# Tuning a nanobody against an HTH asnC-type domain-containing protein

The target, an HTH asnC-type domain-containing protein: MGLSEAAVRQRVQKLLDQGVMQIVAVTDPLTVGFRRQAMVGINVEGDLDPVADALTAMAECEYVVMTAGSFDLMVEIVCEDDDHLLDVINKRIRTLPGVRSTESFVYLKLKKQTYMWGTR

The starting nanobody, numbered sequentially along its chain: QVQLVESGGGLVQAGGSLRLSCAASGFTFPILVMAWYRQAPGKEREWVAAIFISSGTKKYADSVKGRFTISRDNAKNTVYLQMNSLKPEDTAVYYCYVESDLVYWGQGTQVTVSA

Predicted complex (target, then binder):
Amino acid sequence: MGLSEAAVRQRVQKLLDQGVMQIVAVTDPLTVGFRRQAMVGINVEGDLDPVADALTAMAECEYVVMTAGSFDLMVEIVCEDDDHLLDVINKRIRTLPGVRSTESFVYLKLKKQTYMWGTR
Amino acid sequence: QVQLVESGGGLVQAGGSLRLSCAASGFTFPILVMAWYRQAPGKEREWVAAIFISSGTKKYADSVKGRFTISRDNAKNTVYLQMNSLKPEDTAVYYCYVESDLVYWGQGTQVTVSA
């Protein structure tokens, strides 16, 4: 028994509104014109939340996570080229008030990537 | 055009007070952080105090905690640094810092604390 197009559309919209479902476009940043990708480990003096919030608002930061380990924050950045990468790390991240240190892991080759596991 | 205009620097005796201000204008993107940095001769520029705009949270470097207070006038996009109990080691050029779509720096204002 089939549903009308309108009933399907309404059900899909309800799932999106409830946060049960997410529709995403997945792209390889290196394929669509971003030439550099890096993970940056960050250590912060004091409260992490304000620094994490500022990083989350940065357009170049695609992933910001608070961690337990050698770093307080891990941030994935996507940049156009080496000069852009240098500017983001040295002039925007390292200069954020409270950032004590950074360590960068520049991506050489992306072997596997999936975006499906975090939506629920 | 983004502009940051600092004022309030000068010469003061140890134990004295100064209040710095920084008027920010021309921003078309949200301001994320407003802060003060300083640079003493022969040293690297270091942060002093900051306001993280979305949370209102204030952070201070250990060397100035309890002596300096950062505040902001949201209506005028102006950030202030009240500096009390000044010491000769506070002598530096003080820079306004704004993080938005980019990092923006003011021209700097000299603070000199004589013994």

All structures and binding changes here are computed rather than measured.

## 1. V103D in CDR3

Is V103D a neutral change for binding?

Result: No, it's predicted to be very detrimental. In the template, the best design so far, V103 rests against the target's R92. Aspartate might pair with arginine, but the variant has no reliable pose. The contact probably depends on valine's nonpolar surface.

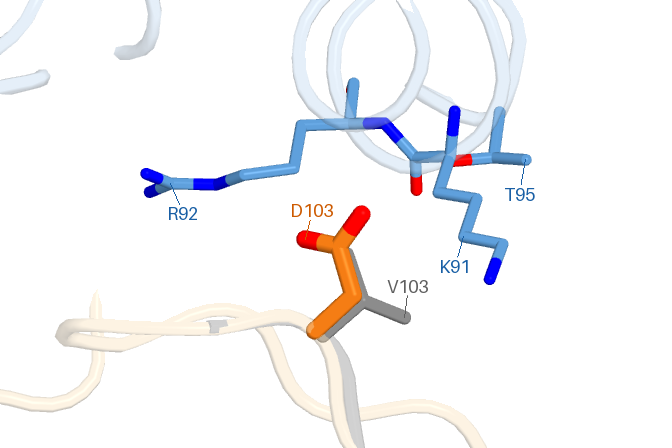
V103D overlaid on the template's pose near target K91, R92 and T95, with the old side chain gray, the new one orange and target residues blue. Each close-up shows one of several predicted models, with close polar atoms joined by dashes; the discussion ignores those that don't recur across predictions.

## 2. V103I in CDR3

Would V103I make a stronger or weaker binder?

Result: Much weaker, by prediction. Isoleucine keeps valine's branched, nonpolar character and adds just one carbon, yet the binding mode becomes uncertain. Size may matter as much as chemistry beside the target's R92.

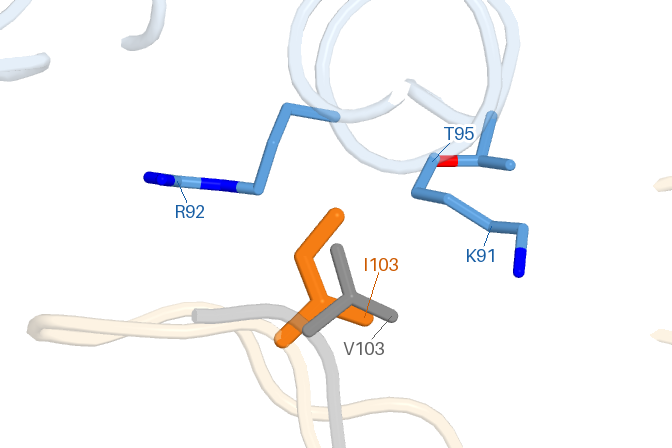
V103I near target K91, R92 and T95.

## 3. L32F in CDR1

What does L32F do to affinity for the target?

Result: It sharply reduces predicted affinity. The binder's L32 lies against the target's A57, and phenylalanine leaves no dependable pose. A rigid ring may fit poorly where leucine can adjust.

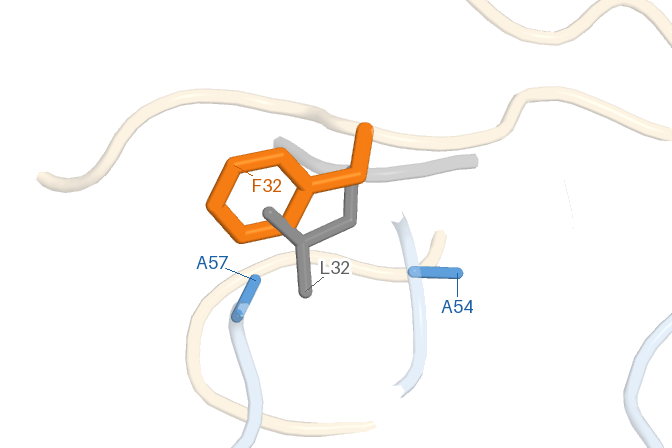
L32F near target A54 and A57.

## 4. F52G in CDR2

Is F52G neutral for binding?

Result: No, it's computed to be very harmful. The binder's F52 covers a nonpolar patch formed by the target's P50, V51, A54 and P97. Glycine has no side chain to cover it, which probably explains why the pose becomes unreliable.

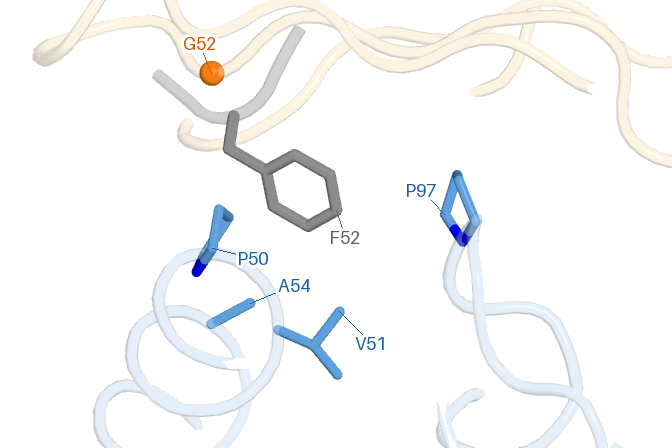
F52G overlaid on the template's pose near target P50, V51, A54 and P97.

## 5. S54Y in CDR2

With S54Y, would you expect stronger or weaker binding?

Result: Weaker, in the prediction. The binder's S54 has no steady target contact, and the tyrosine variant cannot be placed with confidence. The contacts don't explain this loss, though bulk could play a part.

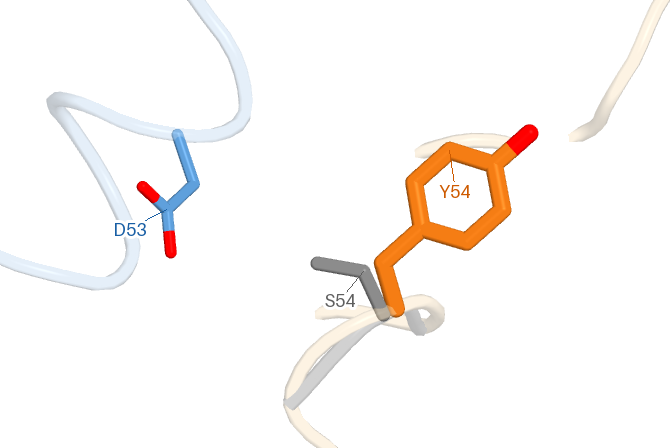
S54Y near target D53.

## 6. F52H in CDR2

How does F52H affect affinity?

Result: Predicted affinity falls steeply. Histidine keeps an aromatic ring where phenylalanine meets the target's P50, V51, A54 and P97, but no clear pose emerges. Its smaller, more polar ring is probably a poor match for this greasy patch.

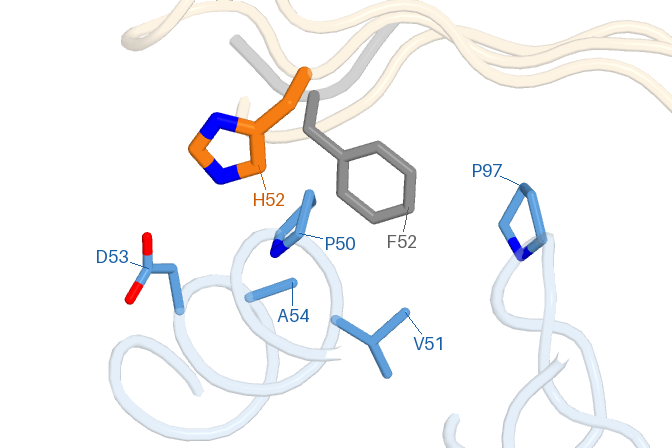
F52H overlaid on the template's pose near target P50, V51, D53, A54 and P97.

## 7. S54P in CDR2

Is S54P a neutral change?

Result: Yes, roughly neutral in the prediction. Neither serine nor proline touches the target consistently. The loop seems to accept a compact, rigid residue here, but with no clear gain the template keeps S54.

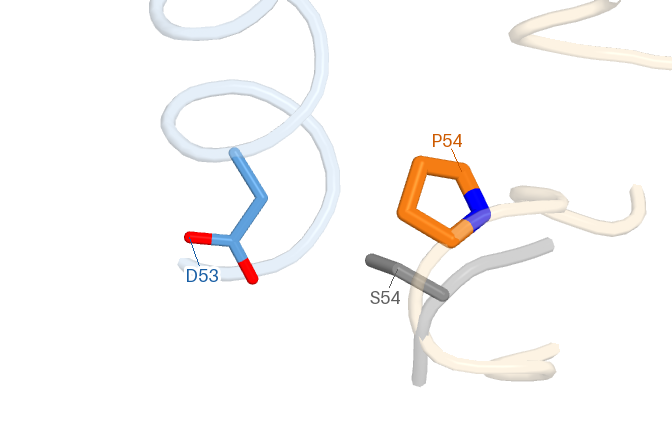
S54P near target D53.

## 8. Y97G in CDR3

Does Y97G give a stronger or weaker binder?

Result: A weaker one is predicted. The binder's Y97 hydrogen-bonds to the backbone of the target's T95 and leans on target T95 and P97. Glycine can fill neither side-chain role, a likely reason its pose is uncertain.

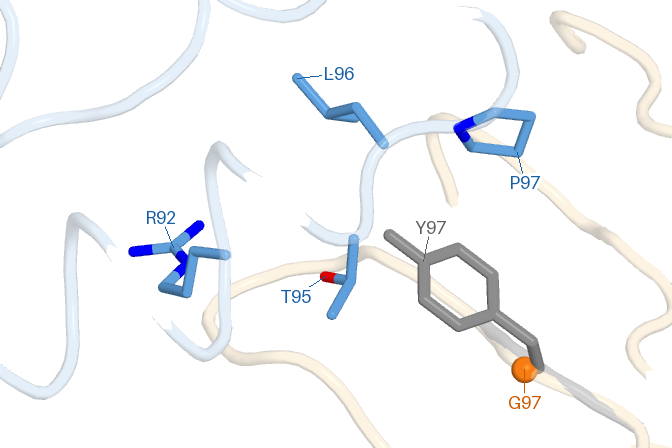
Y97G overlaid on the template's pose near target R92, T95, L96 and P97.

## 9. T57R in CDR2

What happens to affinity with T57R?

Result: It drops greatly in the prediction. The binder's T57 sits against the target's P50. Although the target's acidic D47 is nearby, arginine yields no trustworthy pose. A long, charged chain may be awkward where compact threonine fits.

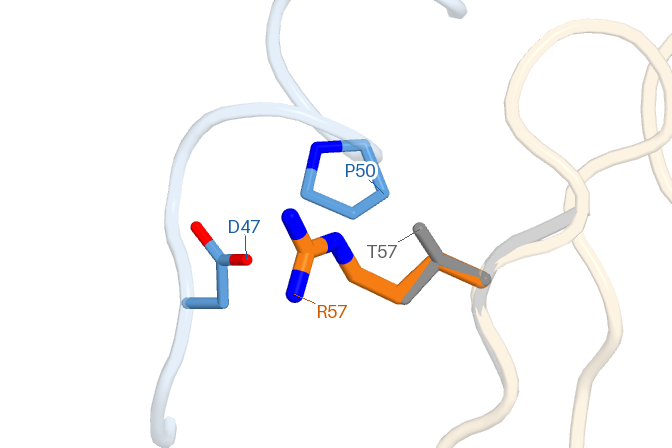
T57R overlaid on the template's pose near target D47 and P50.

## 10. S55G in CDR2

Is S55G neutral as far as binding goes?

Result: No, a large loss is predicted. The binder's S55 makes no lasting target contact, yet glycine leaves the pose in doubt. Contacts offer no explanation, but added flexibility might unsettle the loop carrying F52.

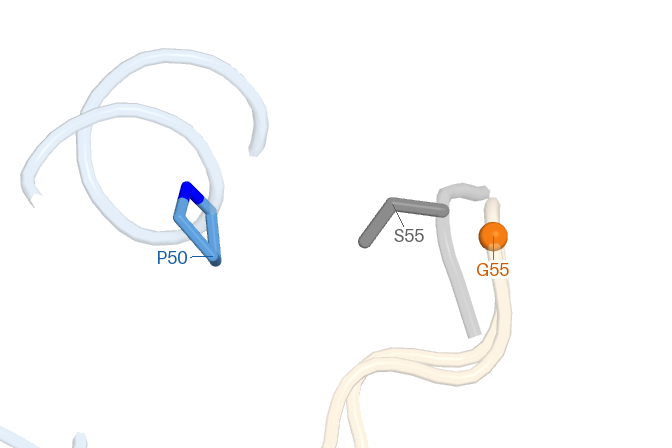
S55G near target P50.

## 11. V103W in CDR3

Would you call the V103W variant stronger or weaker?

Result: Far weaker, as modelled. Tryptophan replaces valine's small contact with the target's R92 with a large double ring, and no convincing pose results. Together with aspartate and isoleucine, this suggests a site closely fitted to valine.

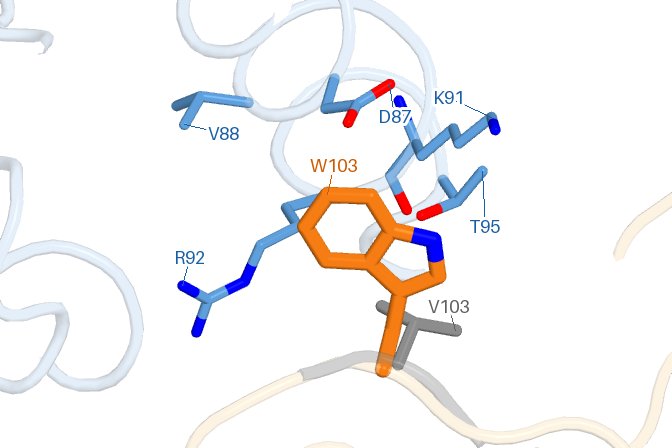
V103W overlaid on the template's pose near target D87, V88, K91, R92 and T95.

## 12. Y97M in CDR3

What does Y97M do to affinity?

Result: It lowers predicted affinity. Methionine could offer nonpolar surface to the target's T95 and P97, but lacks tyrosine's ring and hydroxyl. As with glycine, the pose is unresolved, suggesting that the ring, the hydrogen bond to T95, or both matter.

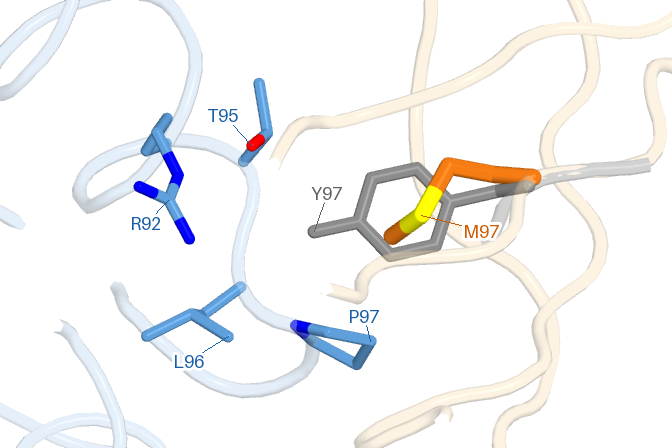
Y97M overlaid on the template's pose near target R92, T95, L96 and P97.

## 13. F52Y in CDR2

Is F52Y neutral for binding?

Result: No, it's predicted to be beneficial. Tyrosine keeps phenylalanine's contacts with the target's P50, V51, A54 and P97, reaches L96, and adds a hydrogen bond to the P97 backbone. Unlike glycine or histidine, it preserves the six-carbon ring, and its hydroxyl probably helps anchor it.

Elsewhere, the binder's Y97 gains another hydrogen bond to the target's T95, while binder D62 comes near the like-charged target E45, a possible cost. F52Y joins the template.

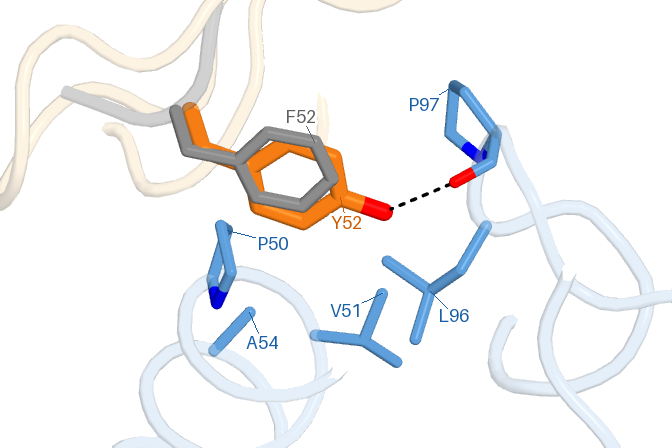
F52Y near target P50, V51, A54, L96 and P97.

## 14. L102F in CDR3

Would L102F strengthen or weaken binding?

Result: Neither; predicted binding is comparable. The binder's L102 only grazes the target's D87 and R92, and phenylalanine just brushes R92. The ring apparently finds little to rest on, and the template keeps leucine.

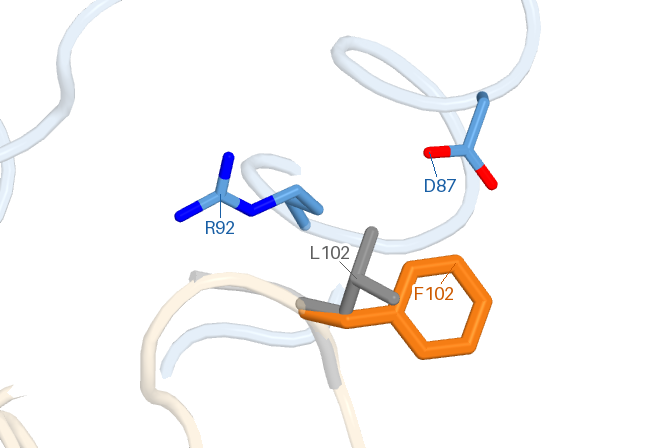
L102F near target D87 and R92.

## 15. L102K in CDR3

How does L102K change affinity?

Result: It raises predicted affinity. Lysine trades leucine's glancing contacts with the target's D87 and R92 for a light touch on R92 alone. Elsewhere, binder Y37 settles against target T95, and binder E99 loses contact with target L96.

These shifts don't clearly explain the gain, and no salt bridge to D87 appears. A charged side chain may simply suit this peripheral spot better than leucine or phenylalanine. L102K joins F52Y in the template.

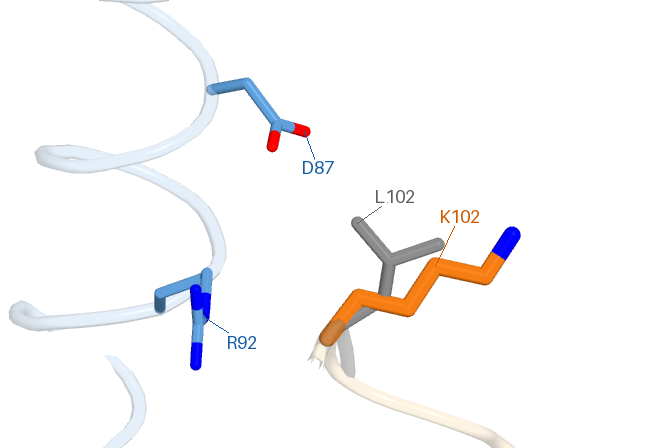
L102K near target D87 and R92.

## 16. E99N in CDR3

Is E99N a neutral change?

Result: No, it improves predicted binding. In the current template, E99 touches the target's M58 and forms a salt bridge with R92. Asparagine gives up both, and instead hydrogen-bonds to R92's side chain and backbone. Its shorter amide can both donate and accept hydrogen bonds, which may suit this site better than a charge.

Binder Y52 also regains a contact with target L96 that had lapsed, while binder Y37 no longer presses against target T95. E99N is kept.

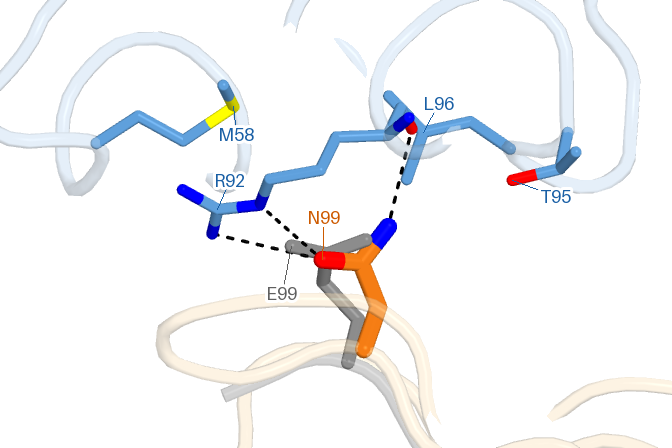
E99N near target M58, R92, T95 and L96.

## The final design

The best design overall is F52Y+E99N+L102K. It has a confidently modelled interface and is predicted to bind far better than the starting nanobody.

Final sequence: QVQLVESGGGLVQAGGSLRLSCAASGFTFPILVMAWYRQAPGKEREWVAAIYISSGTKKYADSVKGRFTISRDNAKNTVYLQMNSLKPEDTAVYYCYVNSDKVYWGQGTQVTVSA

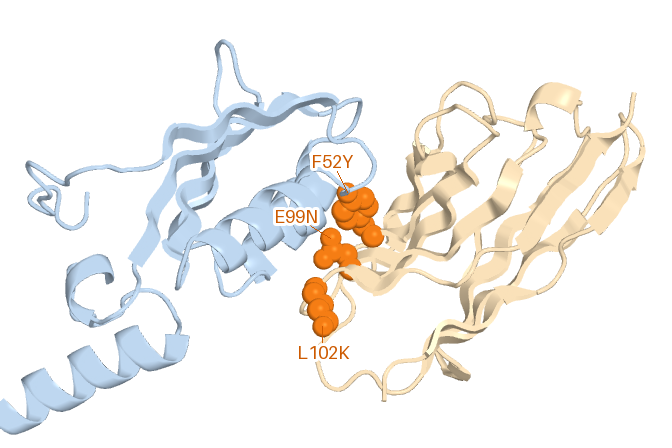
The final complex, with the target pale blue, the binder pale orange and the substituted side chains as orange spheres.

## What this target wants

The predictions favor covering the nonpolar patch around the target's P50, V51, A54 and P97. Tyrosine does this best among the residues tried at binder position 52, combining a full ring with a backbone hydrogen bond. The binder's V33, W47 and A50 also surround P97, and compact T57 meets P50.

They also favor hydrogen bonds to the target's backbone. The binder's Y37 and Y97 engage target T95, and K59 reaches target E45 and D47. At the target's R92, neutral N99 is preferred to glutamate, supported by the backbones of binder S100 and D101. Small, nonpolar V103 rests against target K91 and R92, while lysine suits the peripheral position 102.

On the binder, the predictions argue against replacing V103 or Y97, putting glycine or histidine at 52, and adding bulk at 32, 54 or 57. They also favor keeping S55, even though it has no steady contact with the target.